Designing a minibinder for a Streptomyces polyketide cyclase/dehydrase

This site on a Streptomyces polyketide cyclase/dehydrase poses a mixed chemical problem. A strand offers backbone hydrogen bonds, while a neighboring helical surface sets greasy side chains beside polar and charged ones. A binder must cover this surface without leaving polar groups cut off from both water and partners.

Target sequence: MTSRSVVVERRIAVGQGPAWEALTDLAGMERVLSGVSKVEIITEGAFGVGTRWRETRRMFGKEATEEMWVTACEPPERYVVEAGSHGTRYVSEWLLRADGPSATTVRMTFTAVPPGGVRGLLARILGGVGARAVGQAVVRDLDDIAAAVEGRRG

Starting binder sequence: DTKIYLDGKEYTKAEFHNDKEMFKEFIKSLEKAIKVLEKRGPKSKEAKKNLKLAKKALKKAKKLYKSGDGDIDDIKFYLNKALNALINVIENL

Co-folded model of the target and the binder:
Amino acid sequence: MTSRSVVVERRIAVGQGPAWEALTDLAGMERVLSGVSKVEIITEGAFGVGTRWRETRRMFGKEATEEMWVTACEPPERYVVEAGSHGTRYVSEWLLRADGPSATTVRMTFTAVPPGGVRGLLARILGGVGARAVGQAVVRDLDDIAAAVEGRRG
Amino acid sequence: DTKIYLDGKEYTKAEFHNDKEMFKEFIKSLEKAIKVLEKRGPKSKEAKKNLKLAKKALKKAKKLYKSGDGDIDDIKFYLNKALNALINVIENL
Repeated sequence: MTSRSVVVERRIAVGQGPAWEALTDLAGMERVLSGVSKVEIITEGAFGVGTRWRETRRMFGKEATEEMWVTACEPPERYVVEAGSHGTRYVSEWLLRADGPSATTVRMTFTAVPPGGVRGLLARILGGVGARAVGQAVVRDLDDIAAAVEGRRG
Repeated sequence: DTKIYLDGKEYTKAEFHNDKEMFKEFIKSLEKAIKVLEKRGPKSKEAKKNLKLAKKALKKAKKLYKSGDGDIDDIKFYLNKALNALINVIENL
């Protein structure tokens, strides 16, 4: 296996439009996502291809900052976020499928593509720890988003 | 409500957050990475120092894990410390 991946899928009891708005609201991210301590939006304008931000999270008692950017955006159903670190390319695909007017299934697929050589071998050995951490963070994020949007409906 | 797949294997939410299995796999990954780095034989003073730190931290994490009574937060701390030290070795190859 040359890359590591995690898929998280969660049903949220709001329509696709509200779900899309909640997932793509970078300005609200610090407030809504309990795992995020800081968001620095780099680009101006509406969420779309080329949108770029820095996101700081607490992981294992340490803050880590990653720069992220959007490479695909098909509102209200799909967007792709990329990041890169030390030669590894990270790709997160977000899919939103309406389950009628009052529910949406959100599916995030995360893939890490490591570099070649010795650095790549070590990244592959350690990458499962990273992929699991990303999956745990996304499970929490989707729970936080669900709580925020489902509570707002009530 | 939540479905989770890690490298194609399906997990329940409870399974995915099972600390004991996570620590076991984390320890195995760190041991394997240390073996690879030792075989390469890092040359710089900084790389040698961090490899030693990683081994020491991993030893502490393993002791806590095997005791069965180790604080989960302490185990996480030492595993993370070992990982960060190995990242520093890799950056100074």

All structures and binding outcomes here come from computation, not measurement. Each trial changes the binder and is compared with the running best, initially the starting design.

Trial 1. What do Y5V, in the binder's first strand, and H17F, in its first helix, do together?

Result: Predicted affinity increases, and both changes are kept. V5 retains backbone pairing with target V7 but loses the tyrosine's packing. F17 lies against target Q136 and V139, as histidine does, and also reaches R140. The greasier ring may suit this patch, though neither change is tested alone.

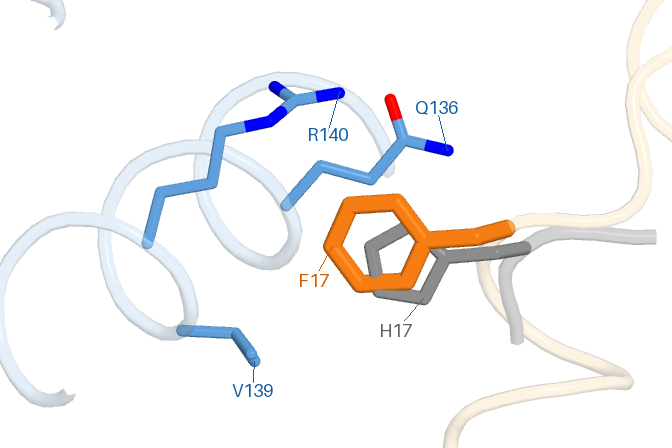
H17F with target Q136, V139 and R140, showing the old side chain in gray, the new in orange and target residues in blue. Only one of the repeated predictions is pictured each time, with dashes for its possible hydrogen bonds; the text follows the consensus of the predictions, so the two can differ.

Trial 2. How does F16L, in the first helix, fare?

Result: It increases predicted affinity and joins the running best. Leucine preserves the backbone hydrogen bonds to target R132 and Q136 and the packing against R132, G135 and Q136, while adding V139. A branched side chain may fit this helix face better than a flat ring.

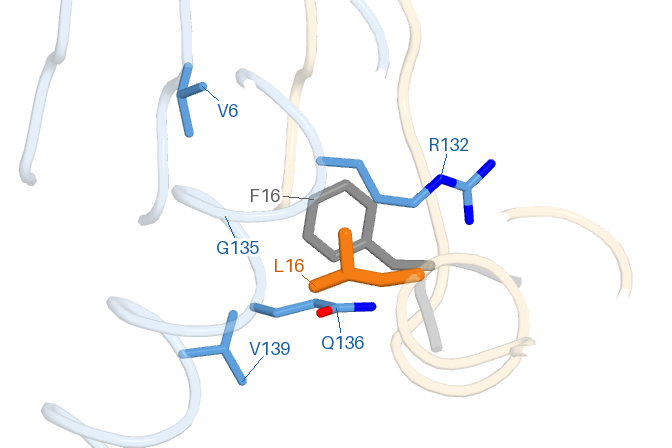
F16L with target V6, R132, G135, Q136 and V139.

Trial 3. What follows from K13L in the first helix with N80R in the fourth?

Result: Predicted affinity decreases, so neither is kept. L13 still meets target V139 but cannot form lysine's salt bridge to D143. R80 retains the hydrogen bond to the backbone of target F60, while its packing shifts from K62 to F60. The missing salt bridge is a plausible cause, but either change could be responsible.

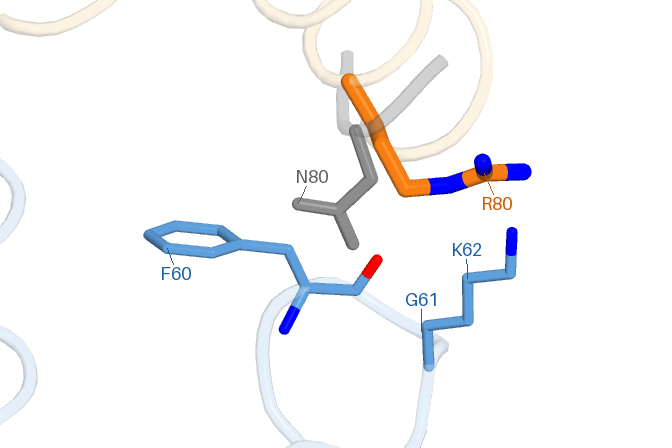
N80R with target F60, G61 and K62.

Trial 4. What is the effect of F26Y, in the second helix?

Result: Predicted affinity holds about steady, and F26 stays. Either ring rests against target F60, L126 and V129, so the added hydroxyl seems tolerated without offering anything to this hydrophobic patch.

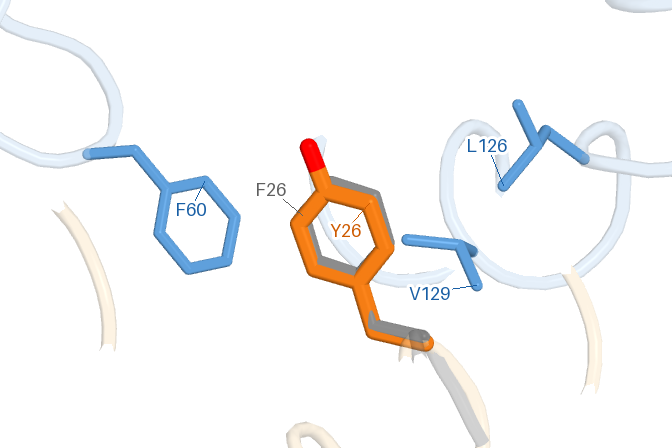
F26Y with target F60, L126 and V129.

Trial 5. What does R40L, later in that helix, do?

Result: There is little difference in predicted affinity, and R40 remains. Arginine lies against target V118, whereas leucine only grazes V118 and L121. Binder V36 gains contact with target I125, which may offset the loss.

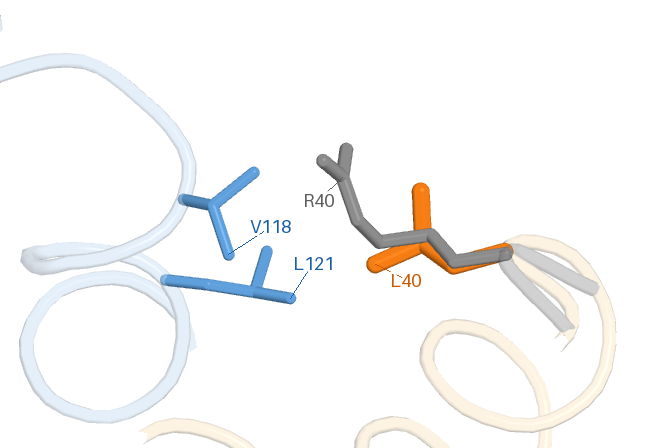
R40L with target V118 and L121.

Trial 6. What happens when F17D and F26Y are combined with A47G in the third helix?

Result: Predicted affinity decreases sharply, and all are dropped. D17 hydrogen-bonds to target Q136 but gives up the ring's packing on Q136, V139 and R140. Y26 keeps target F60 and V129 but loses L126. Since F26Y alone is neutral, suspicion falls on placing a short, charged residue by a nonpolar patch. Binder position 47 has no lasting target contact either way, although glycine could weaken its helix.

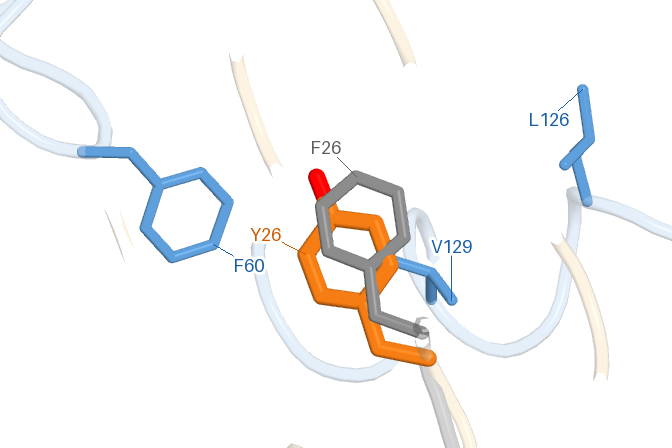
F26Y beside target F60, L126 and V129.

Trial 7. How do D1P at the binder's tip, F17V, and E21Y in the second helix fare?

Result: A large decrease in predicted affinity leaves the running best as it is. V17 only brushes target Q136, losing the ring's broader contact. Before and after, position 1 skims target E9, R10 and R11, and position 21 skims target R132. Binder E25 also loses its salt bridge to that arginine. Together with trial 6, this suggests that position 17 needs bulk, though neither trial isolates it.

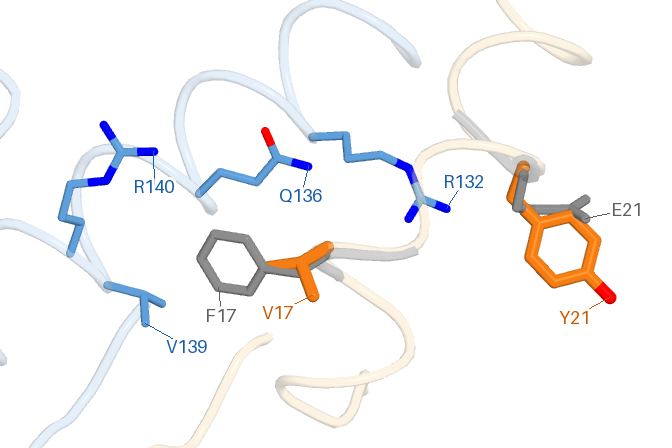
F17V and E21Y with target R132, Q136, V139 and R140.

Trial 8. What comes of E21R with L83A in the fourth helix?

Result: The pair decreases predicted affinity and is set aside. Where glutamate makes slight contact, R21 brings a positive charge close to target R132, probably causing repulsion. L83 lightly touches target L122 and L126, and alanine grazes only L122, so lost bulk may also matter.

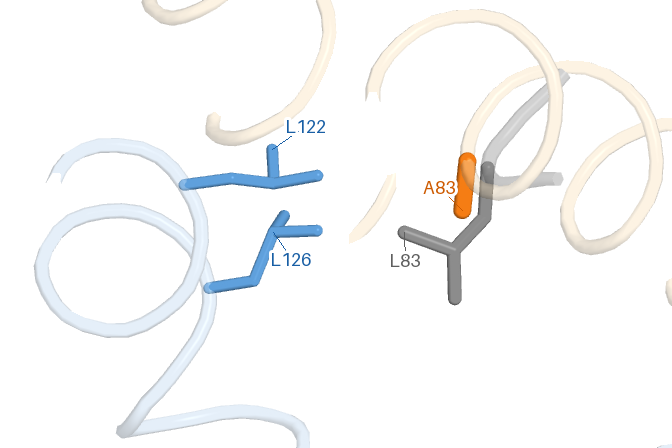
L83A with target L122 and L126.

Trial 9. What do D1E and the second-helix change L37F do?

Result: Predicted affinity is essentially unchanged, and neither is adopted. Both acids at position 1 only skim target E9, R10 and R11. F37 makes less contact with target L121 than leucine does, so the larger side chain brings no evident benefit.

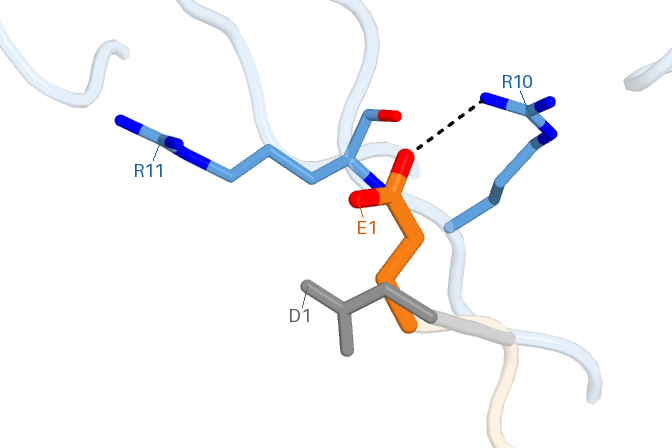
D1E with target R10 and R11.

Trial 10. What happens with K3Y in the first strand plus E21D and F23N in the second helix?

Result: Predicted affinity increases, and all three enter the running best. Y3 keeps the backbone hydrogen bond to target E9 and adds packing against it. D21 forms a salt bridge with target R132, which the longer glutamate hardly engages. Position 23 has only marginal contact with target F60 in either form. The new bridge and packing are plausible contributors, but their shares cannot be separated.

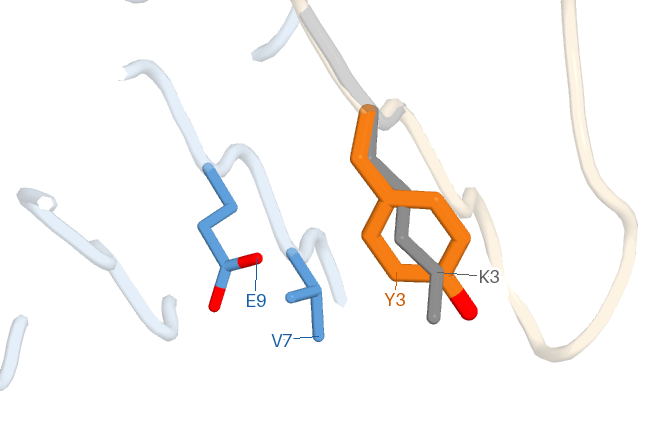
K3Y with target V7 and E9.

Trial 11. How does I87L, in the fourth helix, compare?

Result: Predicted affinity stays about level, so I87 is retained. Both isomers sit against target L122, which appears indifferent to where the side chain branches.

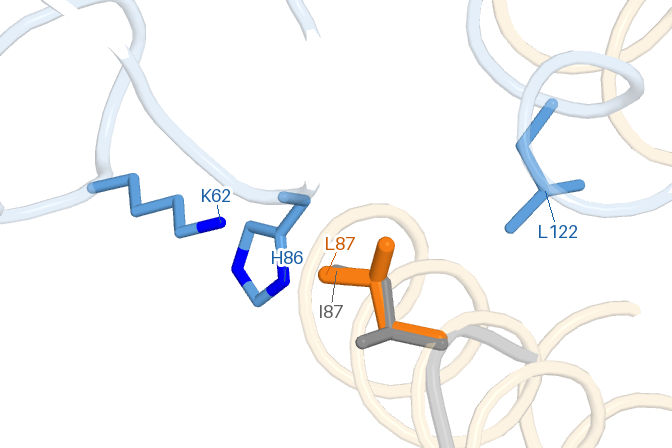
I87L with target K62, H86 and L122.

Trial 12. What is the effect of M22E, in the second helix?

Result: No clear shift in predicted affinity appears, and M22 stays. Methionine contacts target F60, V129, R132 and A133. Glutamate keeps only R132 of these and adds a hydrogen bond to Q136, while binder D21 loses its salt bridge. The gains and losses may roughly cancel.

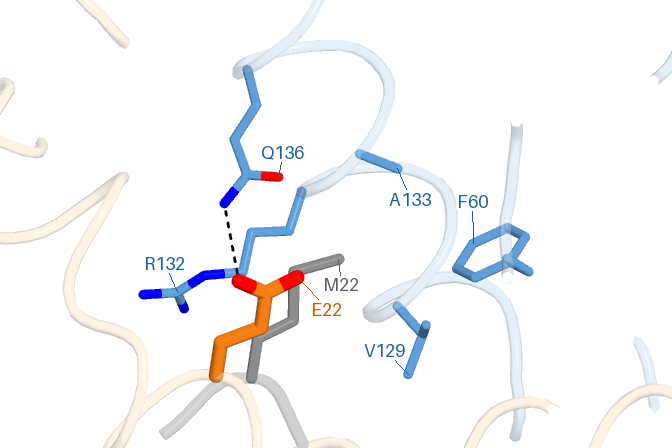
M22E with target F60, V129, R132, A133 and Q136.

Trial 13. What does Y3M do in the first strand?

Result: It leaves predicted affinity about the same, and Y3 remains. Methionine reproduces both the backbone hydrogen bond and the packing with target E9, suggesting that an aromatic ring is not essential here.

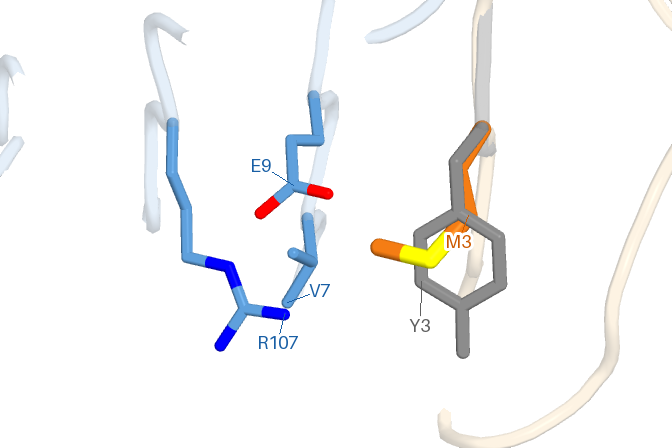
Y3M with target V7, E9 and R107.

Trial 14. What follows from E15P, in the first helix, together with I87D?

Result: Predicted affinity decreases greatly, and both are discarded. P15 loses the backbone hydrogen bond to target R132 and merely brushes Q136. D87 trades packing against target L122 for a salt bridge with R119. Binder D7 also loses its hydrogen bonds to target S5. Proline may distort the helix, and aspartate may be costly beside a greasy surface despite its charged partner.

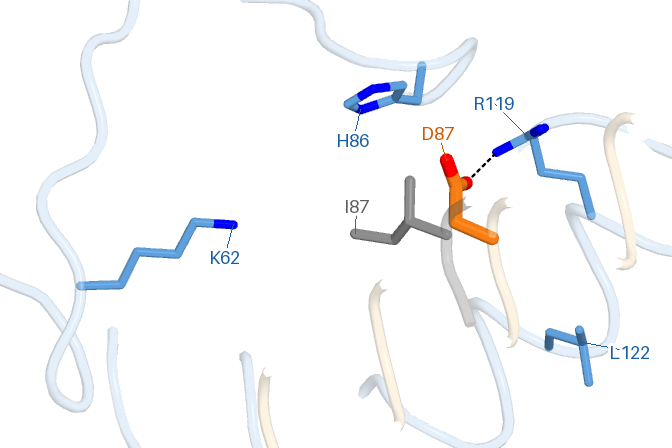
I87D with target K62, H86, R119 and L122.

Trial 15. How do L83I and E91N, both in the fourth helix, fare?

Result: With these changes predicted affinity decreases, so neither is carried forward. Position 83 touches target L122 and L126 only lightly either way. N91 loses glutamate's hydrogen bond to target H86 and finds no stable replacement. Binder I87 and I90 also lose contact with target L122 and L121, respectively. The missing bond or a shifted helix could explain the decline.

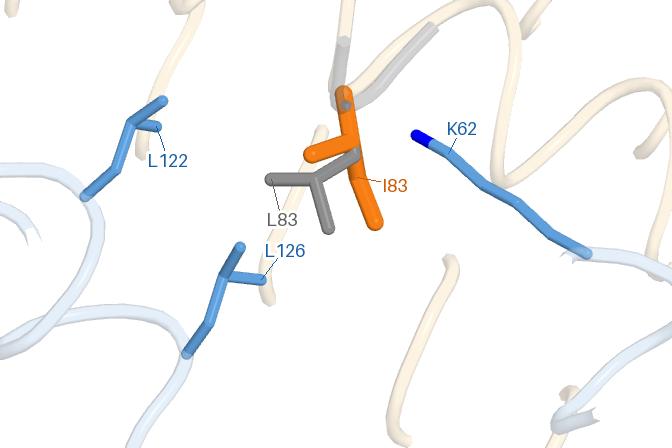
L83I with target K62, L122 and L126.

The overall best is the design from trial 10, carrying K3Y, Y5V, F16L, H17F, E21D and F23N. Its predicted affinity shows a large increase over the start, and its interface is modelled with confidence.

Final binder sequence: DTYIVLDGKEYTKAELFNDKDMNKEFIKSLEKAIKVLEKRGPKSKEAKKNLKLAKKALKKAKKLYKSGDGDIDDIKFYLNKALNALINVIENL

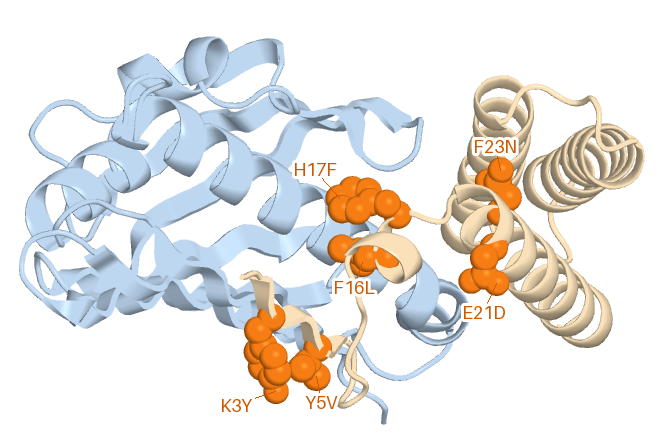
The whole final complex, with the target in pale blue, the binder in pale orange and side chains that differ from the start as orange spheres.

The predictions favor a binder whose positions 3, 5 and 7 pair through the backbone with target E9, V7 and S5, with tyrosine or methionine serving about equally at 3. Against target Q136 and V139, they favor leucine at binder position 16, the only gain traced to a single change, and apparently a large nonpolar ring at 17. An aromatic residue at 26 covers target F60, L126 and V129, and isoleucine or leucine at 87 covers target L122.

Around these contacts, the favored design matches polar partners: binder D7 with target R4, binder K13 with target D143, binder D21 and E25 with target R132, and binder E91 with target H86. The choices to avoid, all inferred from combined changes, are a small or acidic residue at 17, a positive charge at 21, proline at 15, aspartate at 87, and replacements for K13, L83 or E91 like those tried here.